# Mutating a minibinder against peptidoglycan-associated lipoprotein

The target was peptidoglycan-associated lipoprotein from Sphingomonadales.

Target sequence: MTKSKLTISLFAGLVALTACSDHQPKTASLPPAPTTKAPAPTSNGNADVGAVRDTVVPGSHADFLRQVGTDMVHFALNSHDLDSEAKAILDREIQWFKKYPSTRVTIEGHCDERGTREYNIALGEKRADAVRDYLAKAGVANSINVISYGKERPLAMGSDEESWAQNRRAVTVTPN

Starting binder: QELSEDEKDRKFFRKQMKKMVKFIDDKKLKKMLKEFESKKLDSEEAYKAFKEMMRLYRELLRKR

A model of the two together, with the target as the first chain:
């Protein structure tokens, strides 16, 4: 029943460390990154209220993404356990929900393509339930719904571990 | 007796659709669930109906 947090750690660590032990920089001279962003509007006016251009509406989903950093947490194969990275993300969600307790929230559970629809809908429910339970234990008062999509809405379409890892997720959906 | 794959899929999608209708009181969501329940959809038809209902549900959630 212990899910493969060791496998994830080994996969990432082994690939990075093993691959890089004899690494030569592929570019000895990295060209300066040209700024490709559009020319900034003229800021010659000293009466300009800085930062208004990027103001995000408080309580919106854009605000949620900005403050939390992401709207999803990921899982190991066949697991609905929250690892330390998932908990760190959810701790930021908790802080946001404490500021916006009237926000109605849906947690979507998702799986990779392997297995039956029945198995994956149940697993997706358990993943979304794990997130809801974590939020509730922290005192989040928001109305929370749990919906499972099983394997029916993949984020990544490939049939490889990289794609499957992206698909094993729970997504927090907030209103605009 | 034993449920067919189509019946199993309809059952599991219906469970999720009922949770959507319970959470957001919306006539269109209710109508979609009623239409889903009135037909003997195969698994692909059930998946498409569920996907459409989820799209509307997420849209309604954003407004609320």

All structures and binding effects described here were computed predictions, not measurements.

## Arg64Gln

For Arg64Gln, predicted binding moved upward. The binder's C-terminal arginine had only grazed target Pro175, whereas glutamine rested against both Pro175 and Arg104. A shorter, neutral side chain plausibly made an easier neighbour for that arginine. Although binder Asp9 lost its salt bridge to target Arg117, this variant became the incumbent.

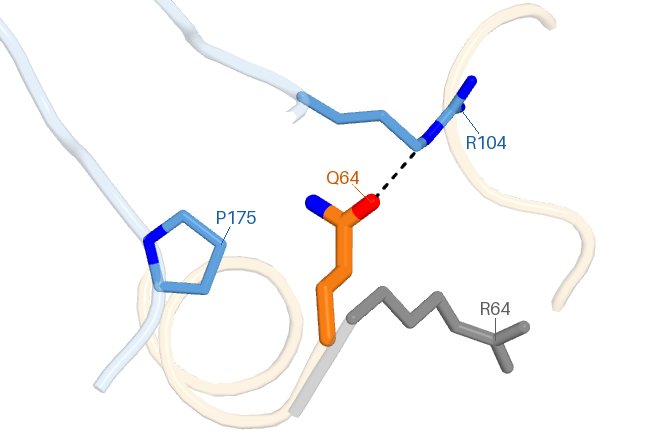
Arg64Gln beside target Arg104 and Pro175, with the old side chain gray, the new one orange and target residues blue. Throughout, dashed lines are the polar contacts of just the one model drawn; a bond that most other predictions lack is treated as absent in the text.

## Asp9Arg, Met20Trp and Met54Leu

The Asp9Arg, Met20Trp, Met54Leu variant was dropped, with far weaker predicted binding. In the incumbent, Asp9 brushed target Arg117 and Glu118, Met20 lay on Ile147, and Met54 on Tyr149. The variant had no reliable docking position, so charge repulsion near Arg117 and crowding by tryptophan remained only possibilities.

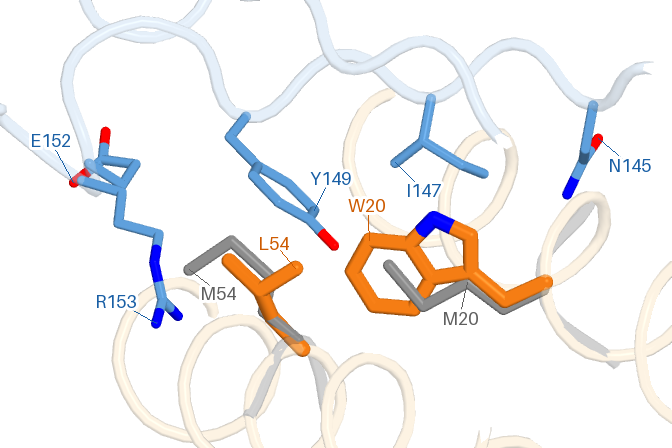
Met54Leu and Met20Trp, overlaid on the earlier pose, near target Ile147, Tyr149 and Arg153.

## Gln16Leu, Ser43Gln and Arg58Glu

Gln16Leu, Ser43Gln and Arg58Glu together gave a far looser predicted binder, which was discarded. Gln16 had hydrogen-bonded to the backbone of target Ser148, which leucine's side chain cannot do. Arg58 had formed a salt bridge with target Glu108, which glutamate would be expected to repel. Ser43 had merely skimmed Arg117. No convincing complex emerged to separate these effects.

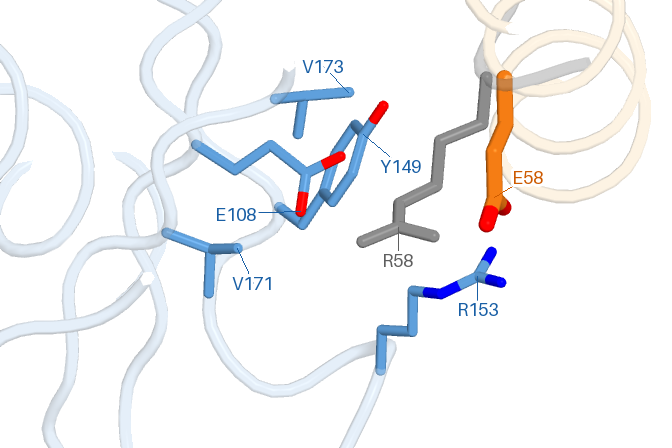
Arg58Glu, overlaid on the earlier pose, near target Glu108, Tyr149 and Arg153.

## Lys15His, Arg55Asp and Tyr57Phe

Introduced into the incumbent, Lys15His, Arg55Asp and Tyr57Phe greatly loosened predicted binding and were not kept. Lys15 had paired with target Glu125, Tyr57 had hydrogen-bonded to Thr106 and Asn145, and Arg55 had no consistent partner. The variant's placement was uncertain, but losing lysine's charge and tyrosine's hydroxyl could both have contributed.

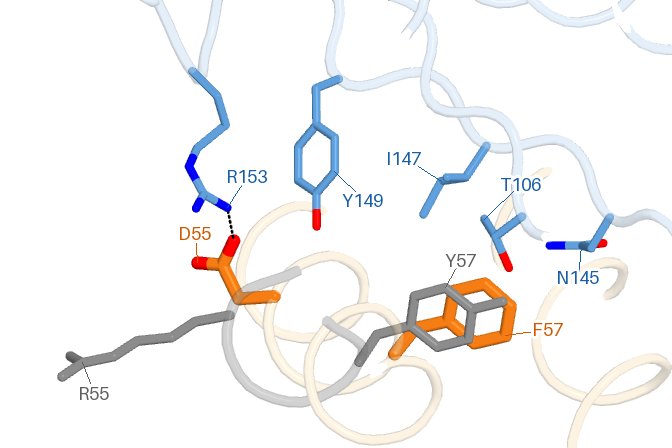
Tyr57Phe and Arg55Asp near target Thr106, Asn145 and Arg153.

## Asp9Ser

With Asp9Ser, predicted binding moved neither way, and the incumbent stayed. Aspartate, in the binder's first helix, had only brushed target Arg117 and Glu118, and serine still brushed Arg117. The negative charge apparently contributed little here.

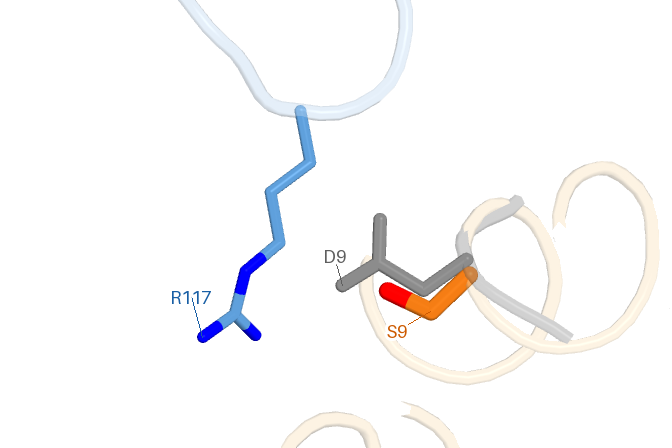
Asp9Ser near target Arg117, with the old binder overlaid on the new pose.

## Met20Lys, Phe50Ile and Arg58Leu

The Met20Lys, Phe50Ile, Arg58Leu variant was predicted to bind worse and was set aside. The binder docked differently. Position 20 left target Ile147 for a salt bridge with Glu125 and a hydrogen bond to the Val146 backbone. Position 50 moved from Tyr149 to Ile121, and position 58 exchanged its Glu108 salt bridge for packing on Ile147. The new contacts apparently did not repay the loss of the original arrangement.

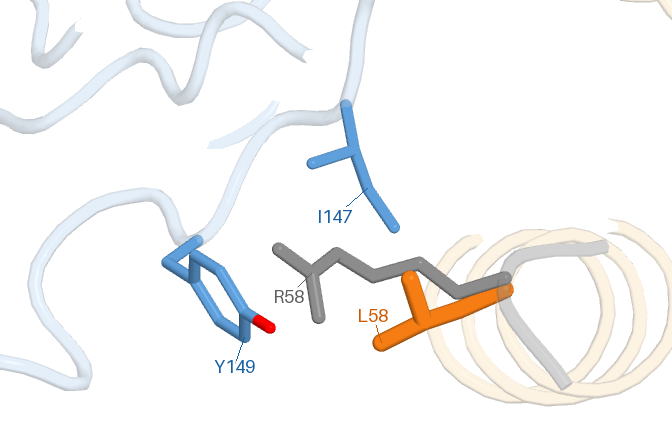
Arg58Leu near target Ile147 and Tyr149, with the old binder overlaid on the new pose.

## Met20Trp, Arg58Trp and Leu61His

Met20Trp, Arg58Trp and Leu61His produced a much looser predicted binder and were rejected. The original residues had all met the target's strands: Met20 at Ile147, Arg58 at Glu108, and Leu61 at Thr106 and Val173. Bulky rings may have fitted poorly there, and tryptophan could not supply the salt bridge, but no dependable pose was available to confirm either explanation.

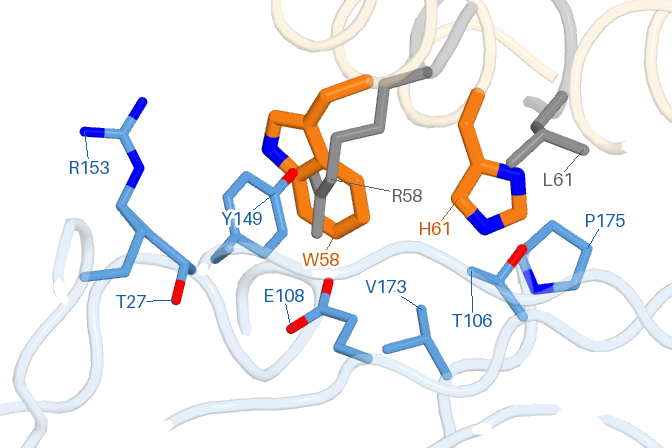
Arg58Trp and Leu61His near target Thr106, Glu108, Arg153 and Val173.

## Phe12Tyr, Ser43Asp and Glu44Asp

Built into the incumbent, Phe12Tyr, Ser43Asp and Glu44Asp loosened predicted binding and went no further. Tyr12 kept phenylalanine's packing on target Glu118 and Ile121 and added a hydrogen bond to Glu118. The salt bridge to target Arg117 passed from Glu44 to Asp43, leaving the shortened Asp44 without a steady partner. These reasonable-looking contacts did not explain the decline.

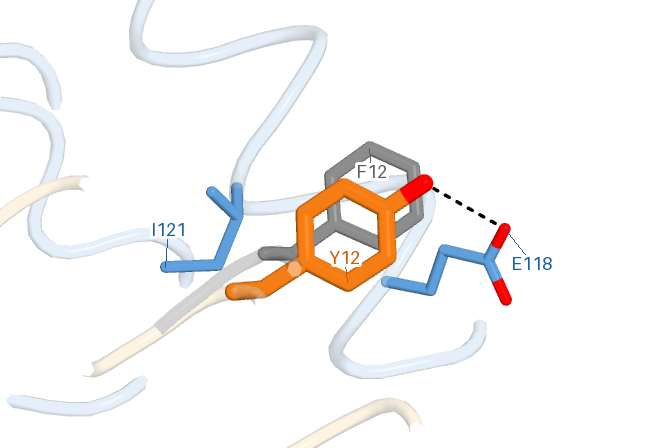
Phe12Tyr against target Glu118 and Ile121.

## Tyr57Ser

For Tyr57Ser, predicted binding fell steeply, and the incumbent stood. From the binder's third helix, tyrosine had leaned on target Thr106 and hydrogen-bonded to it and Asn145. With serine, the binder found no credible placement. Serine has a hydroxyl but lacks the ring's reach and packing surface, so this single mutation suggested that Tyr57 was an anchor.

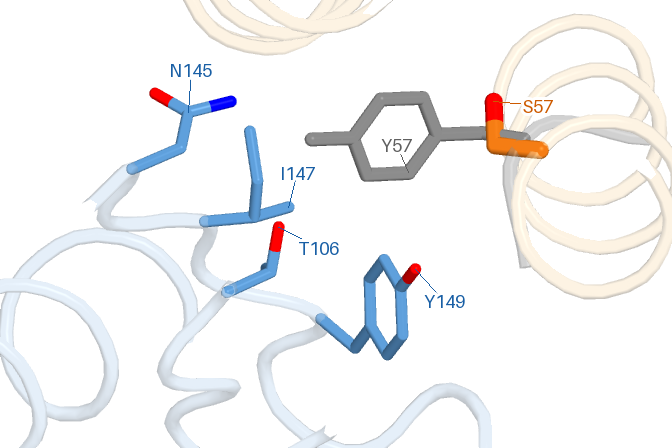
Tyr57Ser, overlaid on the earlier pose, near target Thr106, Asn145 and Ile147.

## Glu5Gln, Arg55Glu and Leu61Val

The Glu5Gln, Arg55Glu, Leu61Val variant bound better in the prediction and became the incumbent. Positions 5 and 55 had lacked steady contacts. Now Gln5 hydrogen-bonded to target Glu118, and Glu55 formed a salt bridge with target Arg153, each replacing a residue of the same charge as its new partner. Val61 kept leucine's packing on Thr106 and Val173. Better charge matching was a plausible cause, although binder Asp9 now sat near the like-charged Glu118 and no mutation was tested alone.

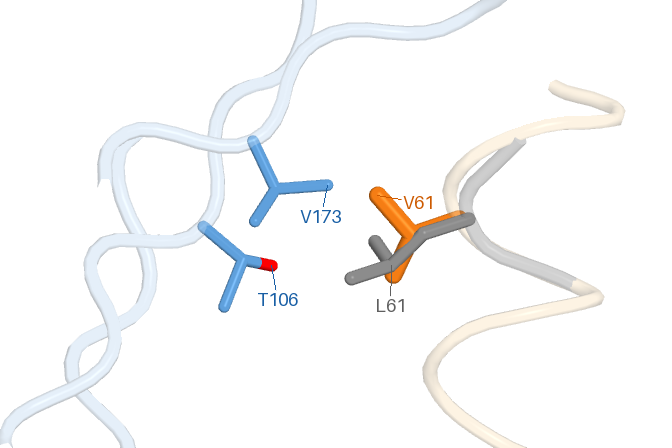
Leu61Val against target Thr106 and Val173.

## Phe12Ala, Ser43Leu and Tyr47Val

Phe12Ala, Ser43Leu and Tyr47Val gave a tighter predicted binder, and all were carried forward. Ala12 still touched target Glu118 and Ile121 without the ring. Leu43 packed against Arg117, which serine had barely reached, while Val47 kept tyrosine's contact with Arg117 but gave up Glu152. Binder Phe50 picked up Glu152 and Gln5 reached Thr116, although Glu44 lost its Arg117 salt bridge. Trimming the two rings may have let the binder settle more snugly, but the credit belonged to the set.

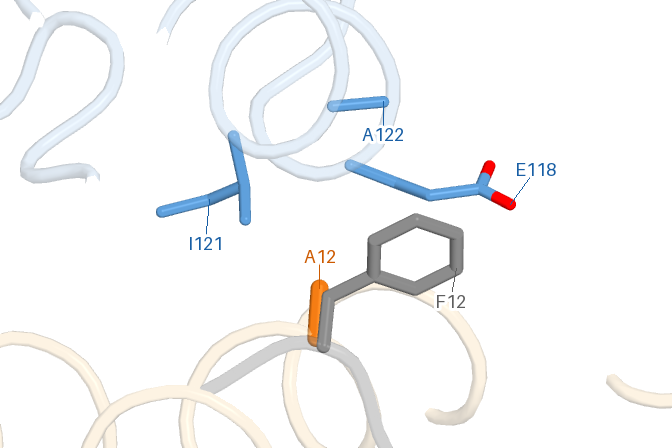
Phe12Ala beside target Glu118, Ile121 and Ala122.

## Phe13Tyr

Added to the incumbent, Phe13Tyr preserved predicted binding and was not adopted. Tyrosine kept the ring's packing on target Arg117, Ile121 and Glu152 and added a hydrogen bond to Glu152. That bond may only have offset the cost of taking the polar groups out of water.

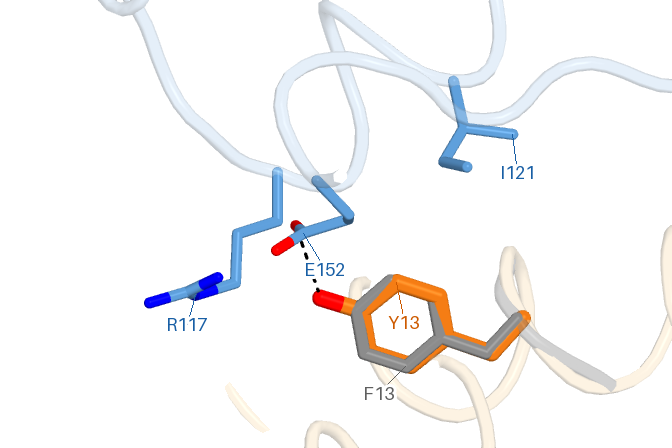
Phe13Tyr among target Arg117, Ile121 and Glu152.

## Ile24Lys

Ile24Lys left predicted binding about level, so the incumbent remained. This binder loop residue had grazed target Arg104, and lysine made no lasting contact. Neighbouring Phe23 lost its hold on Arg104, while binder Gln16 gained packing on Ile147. This edge of the interface seemed to tolerate some rearrangement.

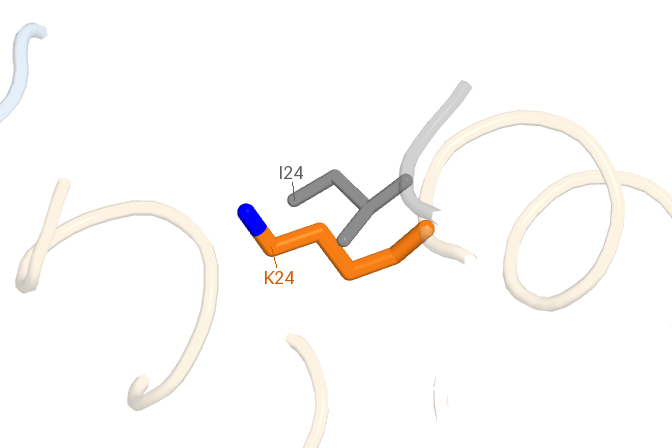
Ile24Lys, with no target residue close enough to be drawn.

## Met54Gln

The Met54Gln variant brought neither predicted gain nor loss and was not retained. Methionine had packed on target Tyr149, Glu152 and Arg153. Glutamine let go of Glu152 but kept the others and hydrogen-bonded to Arg153, while binder Arg58 lost contact with that arginine. Packing and polar contacts apparently traded evenly.

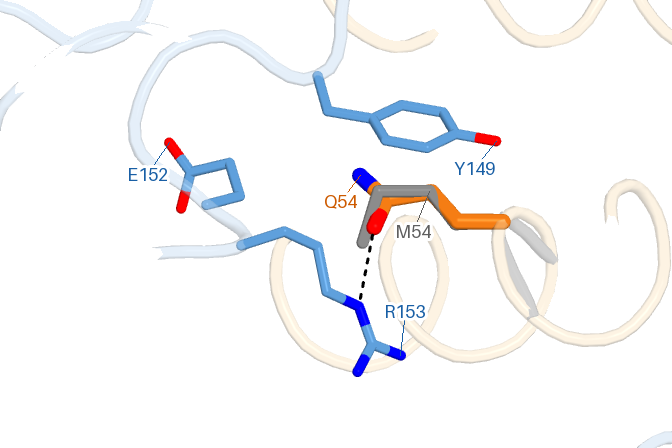
Met54Gln near target Tyr149, Glu152 and Arg153, with the old binder overlaid on the new pose.

## Met54Asn

Met54Asn yielded a binder predicted to be about as tight as the incumbent, which stayed. The shorter asparagine no longer reached target Glu152 or Arg153, but packed on Tyr149, with a backbone hydrogen bond to it. Since methionine, glutamine and asparagine all met Tyr149, the more distant contacts looked dispensable.

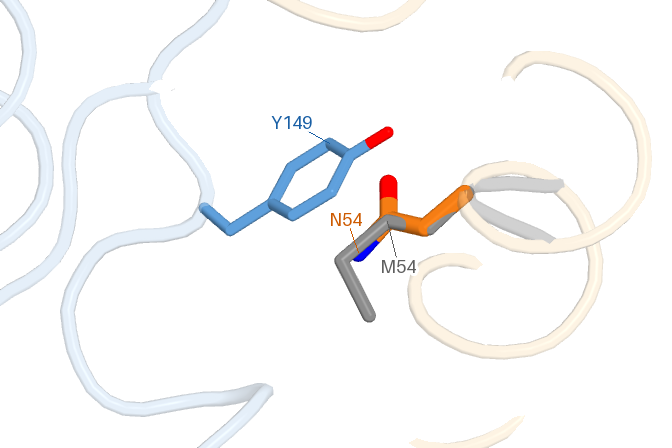
Met54Asn beside target Tyr149, with the old binder overlaid on the new pose.

## Phe23Trp, Glu52Lys and Met54Asn

Placed in the incumbent, Phe23Trp, Glu52Lys and Met54Asn left predicted binding essentially unchanged and were not taken up. Trp23 reproduced phenylalanine's contacts with target Arg104, Ser143, Ile144 and Asn145, suggesting room for a larger ring but little reward. Position 52 stayed clear of the target with either charge, and Asn54 again packed only on Tyr149.

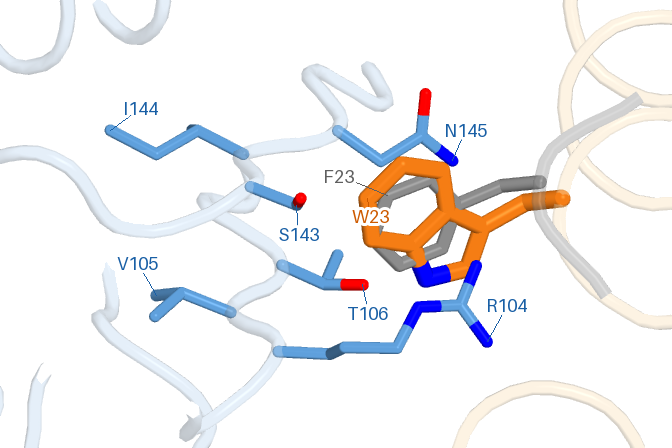
Phe23Trp near target Arg104, Ser143, Ile144 and Asn145.

## What the predictions favored

The best design carried Glu5Gln, Phe12Ala, Ser43Leu, Tyr47Val, Arg55Glu, Leu61Val and Arg64Gln. It had a confidently modelled interface and far better predicted binding than the starting design.

Final binder: QELSQDEKDRKAFRKQMKKMVKFIDDKKLKKMLKEFESKKLDLEEAVKAFKEMMELYRELVRKQ

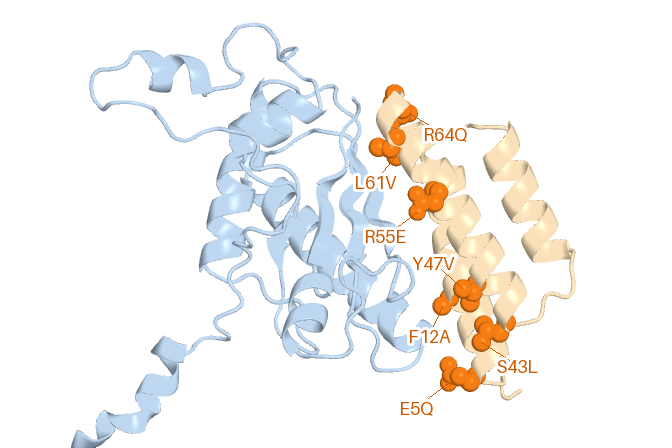
The final complex, with the target pale blue, the binder pale orange and side chains that differ from the start shown as orange spheres.

The binder's first and third helices carried the interface. Along the target's strands, the predictions most clearly favored tyrosine at binder position 57, reaching Thr106 and Asn145. They also supported keeping Met20 on Ile147, Arg58 paired with Glu108, Gln16 bonded to the Ser148 backbone and Lys15 paired with Glu125, although these were only ever changed alongside other residues.

Around target Arg117, Glu118 and Ile121, the favored combination was alanine at binder position 12, leucine at 43 and valine at 47, alongside aromatic rings at 13 and 50. At the margins, the predictions favored matching the target's charges, with neutral glutamines near Glu118 and Arg104 and Glu55 opposite Arg153. Position 23 accepted either aromatic residue tried, valine sufficed at 61, and positions 9, 24, 52 and 54 tolerated substitution.

The predictions argued against shortening Tyr57 and, less directly, against putting tryptophan at 20 or removing the positive charge at 58. An added hydrogen bond did not by itself guarantee better predicted binding.